Editing a nanobody against the periplasmic mercury ion-binding protein

The target was the periplasmic mercury ion-binding protein of Pseudomonadota: MKKLFAALALAAVAPAWAAMQTVTLSVPGMTCETCPITVKHALSKVDGVSKTEVSFEKRQAVVTFDDAKTSVQKLIKATEDAGYPSSVKH

The starting binder was a 120-residue nanobody: EVQVVESGGGLVQPGGSLRLSCAASGFTSSFSRIWLGWYRQAPGNQHERVAIISTSGRTFYPDSVKGRFTISRDNAKNTGYLQMNSLKSEDTAVYYCAAFLAGDDLKAYWGQGTQVTVSS

In silico complex, binder last:
């Protein structure tokens, strides 16, 4: 009785490793003094965000986040859902 | 080059109405990919955002104008509108239209402004 045990090469799907990421978002619609409060609140509510720094002068938000819990696309959606379109600044 | 031009400003009595228009031209993307906003600035004050409309038509207003101002868009005409009802003296300002082109590199385009004066 021959049993051929073919070594099944399991293609290990590499898990997405969690990493703290920092992104700068351009938020050109933040032209009022109270606008940064709304943007900061919207970003800070996203699960996986640990730090949000919003600059009225630069029209920017610097966000530190856990990329296993959230993504840049979800951060952009959060500002949009508060009425502030945004994009990544490099 | 993208251009944004406001029109429809003027003098109106308290309680009156005005409709502002925002004509956008010169963009390479569909108008439906643009967020539109209305901002105002009175002398000695900061900018205030009074309305914004998303690409999907969602609208956002501050409490100062909610229920009185309505933003809308006509994508076929590349035009946005601000209907201002029940105007008050504190609505006196220069009103600016802003267009934000959605995409990988968000661009903002601002008009020159149109004066709205609410006075008896």
């Amino acid at each position: 009785m021959k049993k051929l045990f073919a070594a099944l090469a399991l293609a290990a799907v590499a898990p997405a490793w969690a990493a703290m990421q920092t992104v700068t978002l351009s938020v050109p619609g933040m032209t009022c003094e109270t606008c940064p409060i709304t943007v900061k609140h919207a970003l800070s509510k996203v699960d996986g965000v640990s730090k949000t720094e919003v600059s009225f002068e630069k029209r920017q938000a610097v966000v530190t986040f856990d990329d296993a819990k959230t993504s840049v696309q979800k951060l952009i959606k959060a500002t949009e859902d508060a009425g502030y379109p945004s994009s990544v600044k490099h | 080059e993208v251009q944004v031009v406001e029109s429809g400003g003027g003098l109106v009595q308290p309680g009156g109405s005005l409709r502002l228009s925002c004509a956008a031209s010169g963009f390479t993307s569909s108008f439906s990919r643009i967020w539109l906003g209305w901002y105002r600035q009175a002398p000695g004050n900061q900018h205030e955002r009074v309305a914004i409309i998303s690409t999907s038509g969602r609208t956002f207003y501050p409490d100062s104008v909610k229920g009185r101002f309505t933003i809308s868009r006509d994508n076929a005409k590349n035009t946005g509108y601000l209907q201002m009802n029940s105007l008050k003296s504190e609505d006196t300002a220069v009103y600016y239209c802003a267009a934000f082109l959605a995409g990988d590199d968000l661009k903002a385009y601002w008009g020159q402004g149109t004066q709205v004066t609410v006075s008896s």

Nothing was measured at the bench; structures and outcomes alike were computed. Residues are numbered sequentially along each chain, without an antibody scheme.

The site comprised a target loop running from Pro28 to Glu33, a helical stretch from Glu80 to Ala82, and the following loop from Gly83 to Val88. The binder met it with Trp35 in CDR1, with Ile52, Arg58 and Phe60 in CDR2, and with Phe100, Leu106 and Ala108 in CDR3, alongside several framework residues. Each candidate was built on the best design so far, the baseline, and compared with it.

The first candidate changed binder tryptophan 35 to methionine and aspartate 104 to serine, and was predicted to fall far behind the baseline. Trp35 had lain against the target's Glu80, Gly83 and Pro85, while Asp104 in CDR3 only grazed target Ser87 and Val88. The variant could not be placed reliably, and the lost indole ring seemed the likelier cause.

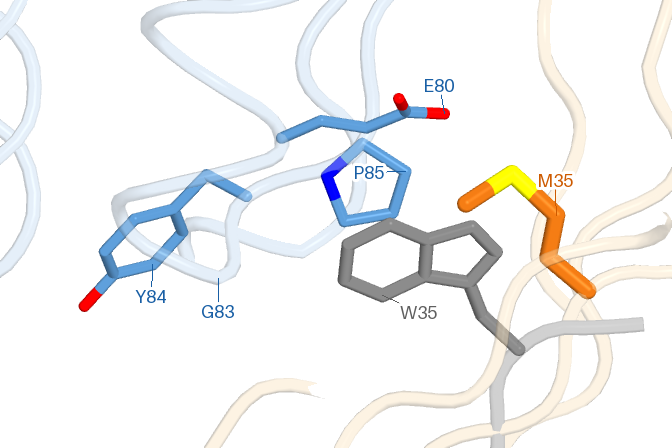
Tryptophan 35 to methionine beside target Glu80, Gly83 and Pro85, with the old side chain gray, the new one orange and the target's residues blue. These views use one predicted model apiece and draw its polar contacts as dashes; the text counts only contacts that most of the models share.

With tryptophan 35 to histidine and phenylalanine 60 to asparagine, predicted affinity came out far lower. Phe60 had covered the target's Asp81, Ala82 and Gly83 at the end of the helix. No convincing complex formed, perhaps because both broad rings gave way to smaller, more polar groups.

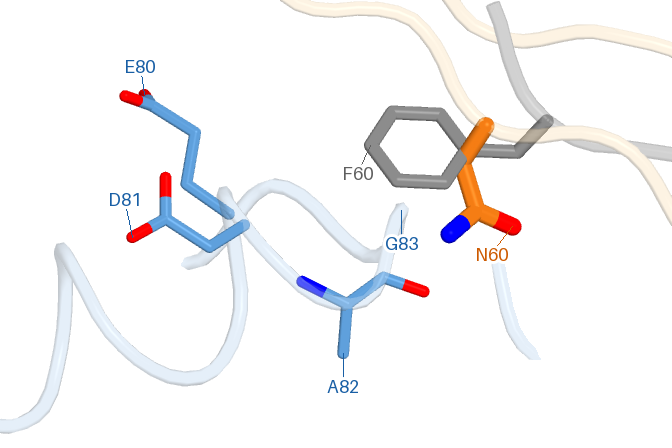
Phenylalanine 60 to asparagine, beside target Asp81, Ala82 and Gly83.

The model said that tryptophan 35 to lysine with phenylalanine 60 to glycine greatly weakened the interface. Both rings had rested on target Gly83, whose lack of a side chain lets flat groups approach the backbone. Neither replacement offers such a face, and the binder's position became uncertain.

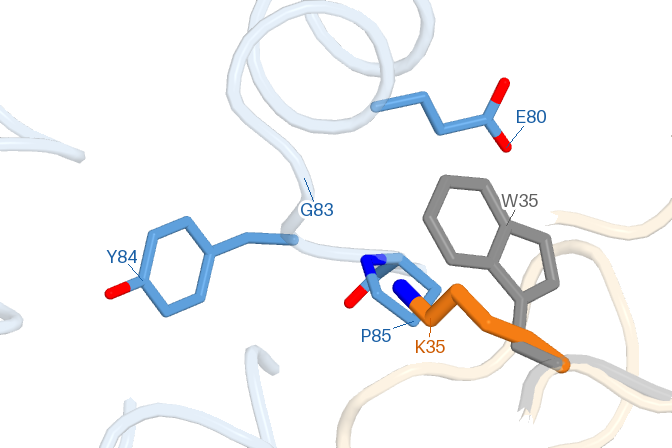
Tryptophan 35 to lysine, laid onto the baseline's pose near target Glu80, Gly83 and Pro85.

Changing tryptophan 35 to tyrosine and phenylalanine 100 to tryptophan was a large predicted loss for binding. Phe100 had touched target Pro28 and Gly29 and shared Pro85 with the binder's Trp35. No dependable pose emerged although both positions stayed aromatic, suggesting that ring size and shape mattered at one or both.

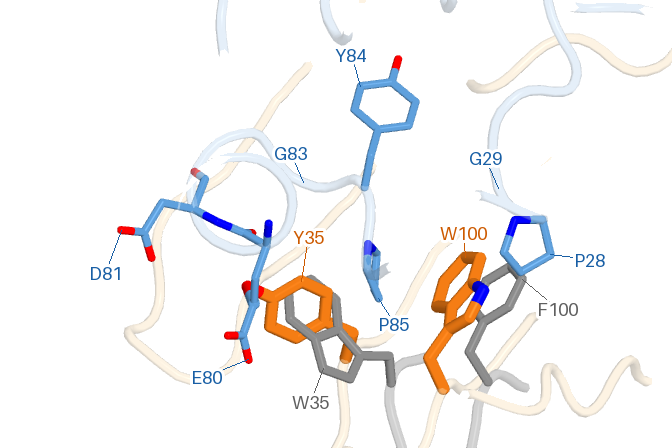
Tryptophan 35 to tyrosine and phenylalanine 100 to tryptophan, around target Pro28, Gly83 and Pro85.

A candidate with isoleucine 52 to threonine and phenylalanine 100 to tyrosine was expected to trail far behind if tested. Ile52 had sat against target Gly83, and Phe100 against the site's two prolines. Each edit brought a hydroxyl to a nonpolar contact, which can be costly without a hydrogen-bond partner, but there was no reliable complex to check this against.

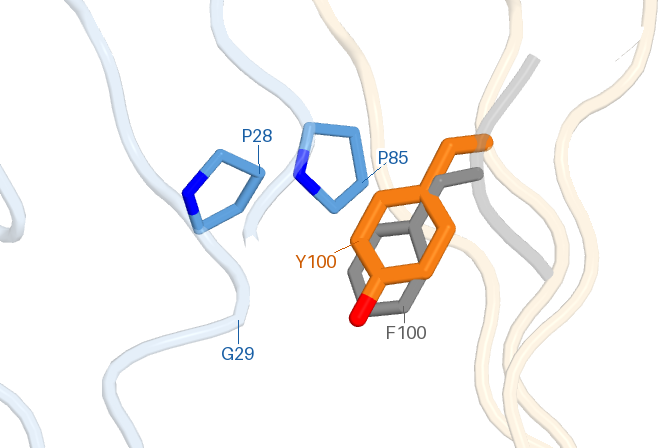
Phenylalanine 100 to tyrosine, beside target Pro28, Gly29 and Pro85.

For tryptophan 35 to serine alone, computed affinity fell far below the baseline's, with no settled pose. This isolated the position: serine is presumably much too short to span the target's Glu80, Gly83 and Pro85 as the indole had.

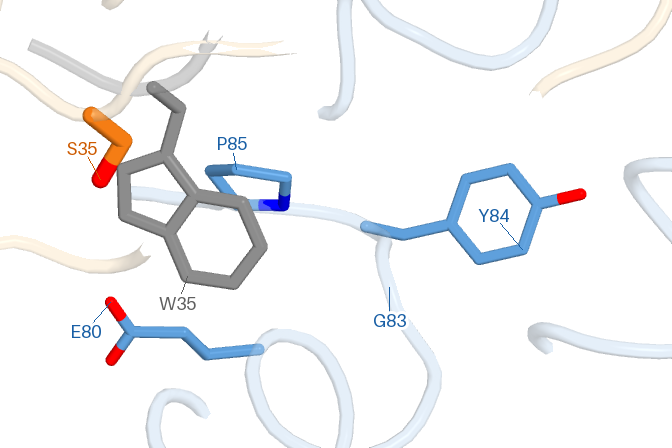
Tryptophan 35 to serine, facing target Glu80, Gly83, Tyr84 and Pro85.

In the model, arginine 33 to serine left the interface about as strong as before. Neither side chain at this CDR1 position held a lasting contact with the target, which probably explained the indifference. The edit was not kept.

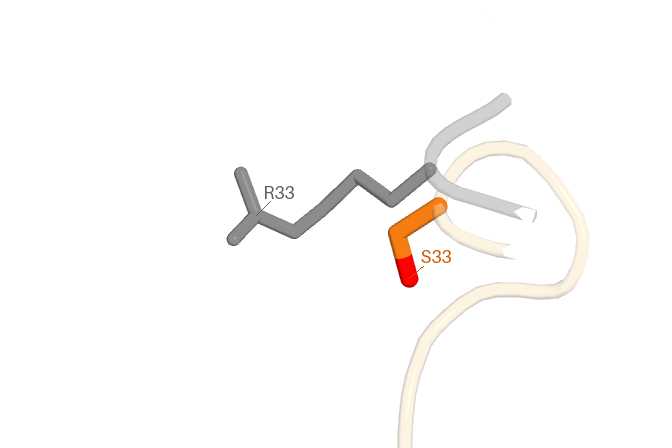
Arginine 33 to serine, with no target residue near enough to draw.

Phenylalanine 60 to proline with phenylalanine 100 to tyrosine was a heavy loss for predicted binding. The original rings had covered the target's helix end and its prolines, respectively, and the variant found no clear placement. Proline may also have strained the CDR2 backbone, though the two edits could not be separated.

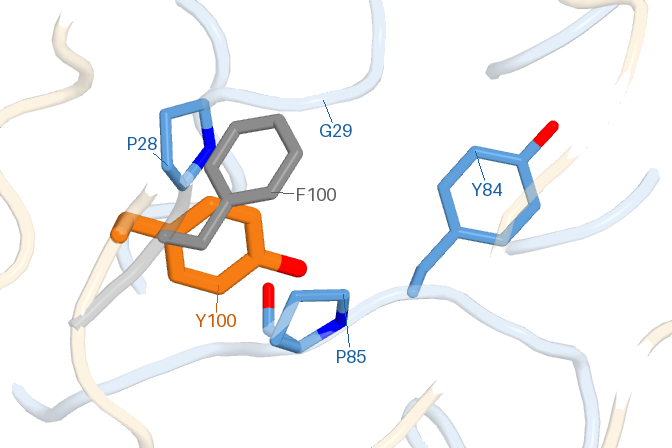
Phenylalanine 100 to tyrosine, laid onto the baseline's pose near target Pro28, Gly29 and Pro85.

Changing leucine 106 to asparagine and alanine 108 to leucine was predicted to leave the binder far behind. Leu106 had nestled against target Pro28, Pro85 and Ser86, with a backbone hydrogen bond to Ser87, and Ala108 had also touched that Pro28. The pose became unreliable, possibly because a polar amide suited the proline surface poorly.

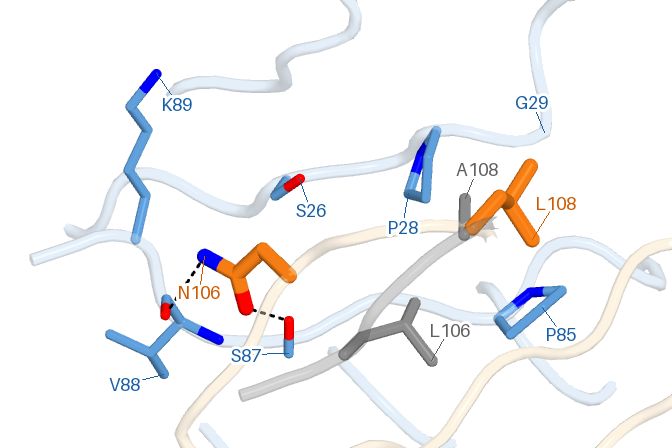
Leucine 106 to asparagine and alanine 108 to leucine, near target Pro28, Pro85 and Ser87.

The modelled affinity with isoleucine 52 to histidine and phenylalanine 60 to leucine came out far lower. Both original residues had converged on target Gly83, and no trustworthy arrangement replaced theirs. A polar imidazole may have fitted badly there, although the pair left the cause open.

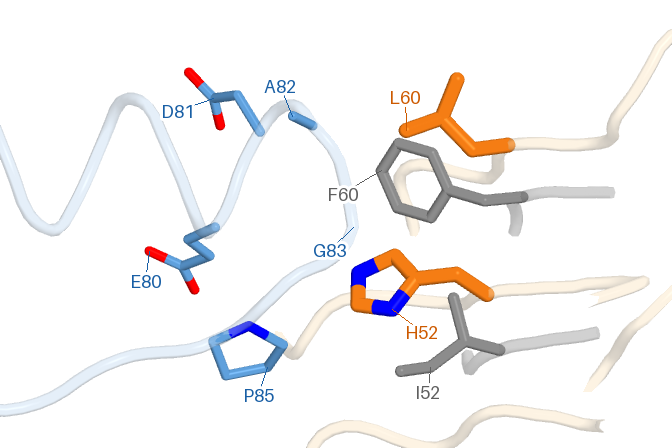
Isoleucine 52 to histidine and phenylalanine 60 to leucine, near target Asp81, Ala82 and Gly83.

The model said that phenylalanine 31 to aspartate with leucine 36 to phenylalanine strengthened the interface. Neither CDR1 position had a steady target contact before or after, but the binder's framework His47 gained a hydrogen bond to target Thr31. The effect was presumably indirect and could not be assigned to either edit. Both entered the baseline.

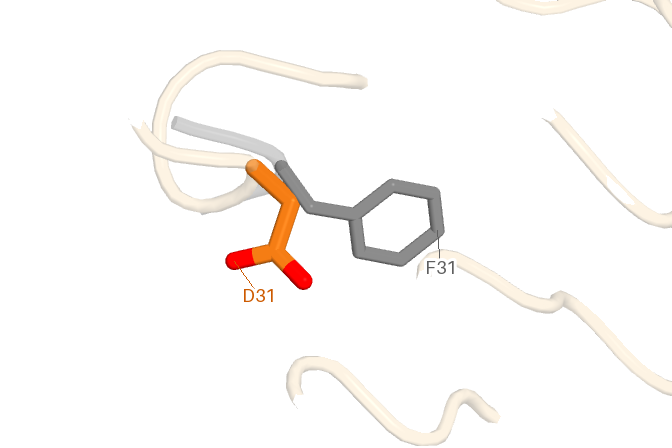
Phenylalanine 31 to aspartate, with no target residue close enough to show.

Phenylalanine 100 to glycine with alanine 108 to valine was a large computed loss for binding. Both positions had touched target Pro28, and the variant had no well-defined pose. Glycine probably left a hollow over the target's prolines and loosened CDR3, while valine's part remained unknown.

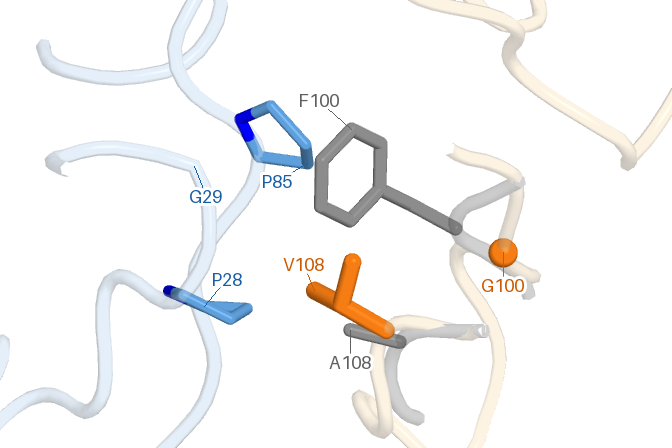
Phenylalanine 100 to glycine and alanine 108 to valine, laid onto the baseline's pose near target Pro28, Gly29 and Pro85.

If tested, phenylalanine 60 to glutamine with leucine 106 to histidine was expected to finish far behind the baseline. Phe60 had covered the target's helix end, and Leu106 its Pro28 and Pro85. No credible complex emerged, perhaps because two separate nonpolar contacts turned polar at once.

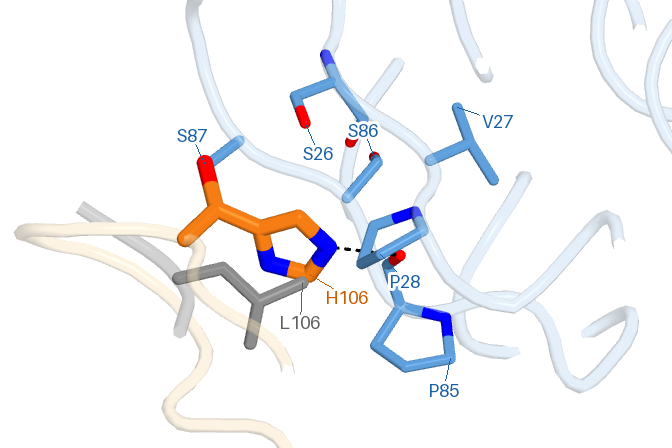
Leucine 106 to histidine, beside target Pro28, Pro85 and Ser87.

With aspartate 105 to glutamate and alanine 108 to tyrosine, predicted affinity dropped sharply. In CDR3, Asp105 had only brushed target Ser87, whereas Ala108 sat directly against target Pro28. Crowding by tyrosine was a plausible cause, though the complex was too uncertain to show it.

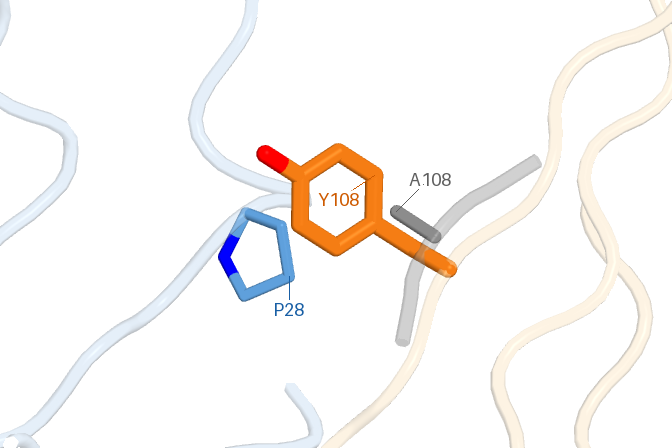
Alanine 108 to tyrosine, beside target Pro28.

According to the model, leucine 106 to isoleucine strengthened the interface. Isoleucine kept the contacts with target Pro28, Pro85 and Ser86 and the backbone hydrogen bond to Ser87, and added packing against target Ser26 and Ser87. Branching nearer the backbone may have suited this surface, even though binder His47 lost its hydrogen bond to target Thr31. The edit was carried forward.

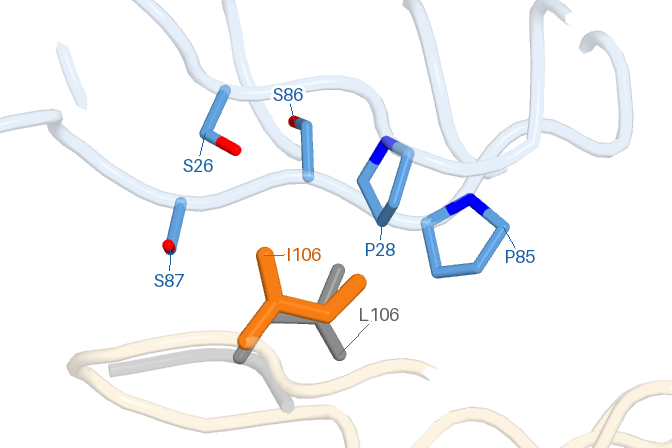
Leucine 106 to isoleucine, among target Ser26, Pro28, Pro85, Ser86 and Ser87.

Alanine 102 to proline was a predicted loss for binding. Neither residue at this CDR3 position touched the target consistently, so the contacts did not explain the result. Proline restricts the backbone and may have disturbed the loop's shape.

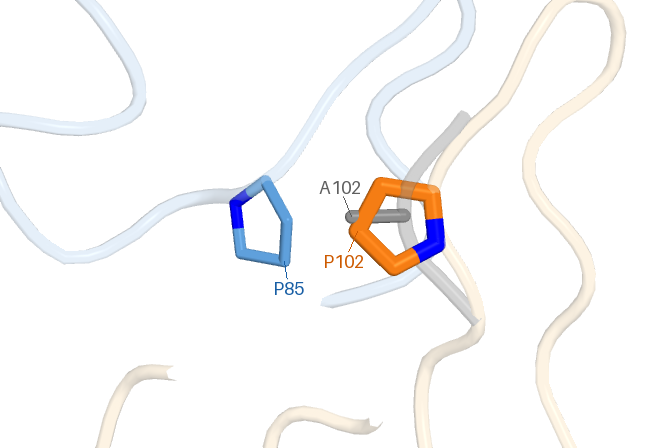
Alanine 102 to proline, near target Pro85.

Changing isoleucine 106 to valine and alanine 108 to leucine was expected to put the binder ahead of the baseline. Valine gave up target Ser26 but retained the other contacts, while leucine lay against target Pro28, presumably covering more of it than alanine had. Binder His47 regained its hydrogen bond to target Thr31, and binder Arg58 now packed against target Asp81. Both edits were kept, their separate shares unknown. Leucine's acceptance here also pointed to asparagine 106 as the likelier problem in their earlier pairing.

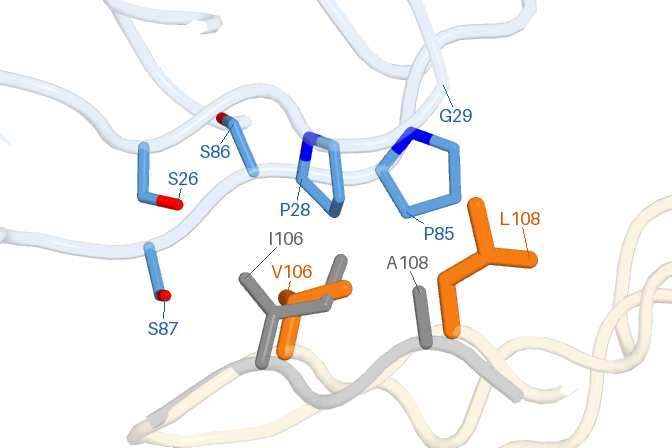
Isoleucine 106 to valine and alanine 108 to leucine, near target Pro28, Pro85 and Ser87.

With phenylalanine 60 to arginine, computed affinity came out far behind. Arginine made a hydrogen bond to the backbone of target Asp81 but gave up the ring's packing across Asp81, Ala82 and Gly83. Binder Arg58 lost its own bond to that backbone and sat near the like charge of target Lys77, while binder His47 let go of target Thr31. One new polar contact apparently could not repay those losses.

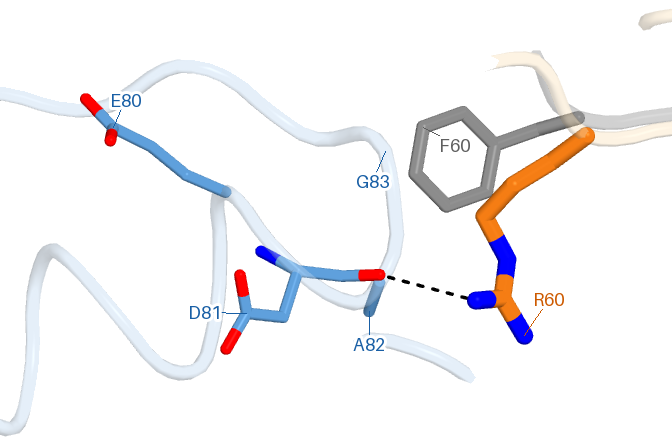
Phenylalanine 60 to arginine, beside target Asp81, Ala82 and Gly83.

The model said that arginine 33 to asparagine with phenylalanine 60 to leucine left the interface about as strong as the baseline's. Binder Arg33 had only skimmed target Glu80, and asparagine made no lasting contact. Leucine reached just target Ala82, but binder Arg49 now packed against target Gly83, perhaps compensating. This tolerance hinted that histidine 52 had been the trouble in the earlier candidate with leucine 60. Neither edit was kept.

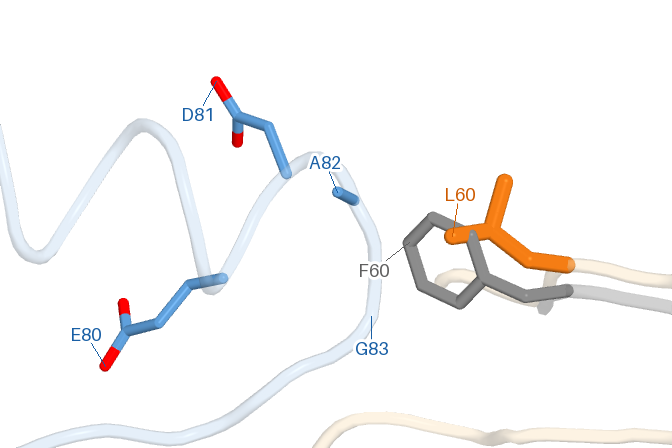
Phenylalanine 60 to leucine, beside target Asp81, Ala82 and Gly83.

The best design carried phenylalanine 31 to aspartate, leucine 36 to phenylalanine, leucine 106 to valine and alanine 108 to leucine. It was predicted to bind far better than the start, with a confidently modelled interface, and its sequence was: EVQVVESGGGLVQPGGSLRLSCAASGFTSSDSRIWFGWYRQAPGNQHERVAIISTSGRTFYPDSVKGRFTISRDNAKNTGYLQMNSLKSEDTAVYYCAAFLAGDDVKLYWGQGTQVTVSS

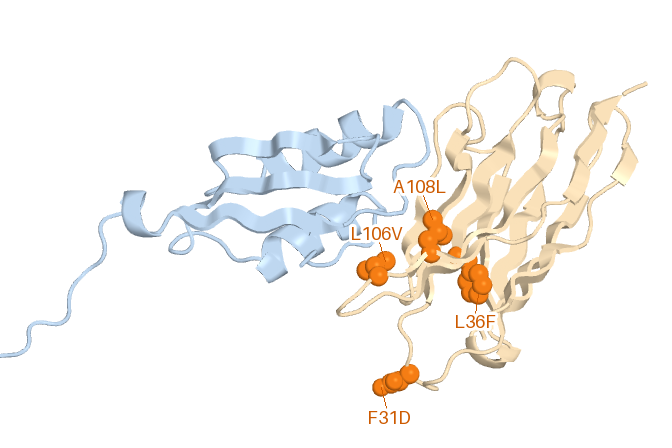
The whole final complex, with the target pale blue, the binder pale orange and the side chains that differ from the start as orange spheres.

For this target, the predictions favored close nonpolar packing over its glycines and prolines. That meant keeping binder Trp35 on target Glu80, Gly83 and Pro85, and binder Phe100 on target Gly29 and Pro85; every candidate replacing either fared far worse, though only position 35 was changed alone. Binder position 60 called for a hydrophobic side chain at the helix end, either phenylalanine or, in one pairing, leucine. Around target Pro28, the preference was for a beta-branched aliphatic residue at binder position 106, with valine there and leucine at 108 the best combination tried.

Polar contacts surrounded this core: binder Tyr39 and Arg49 bonded to the backbones of target Gly29 and Gly83, binder His47 to target Thr31, and the backbone of binder Val106 to target Ser87, while binder Arg58 formed a salt bridge with target Asp81. The predictions argued against polar, charged or very small replacements at binder positions 35, 60, 100 and 106, and against proline at 102. They also cast doubt on polar residues at 52 and a bulky ring at 108, although much of this evidence came from paired edits.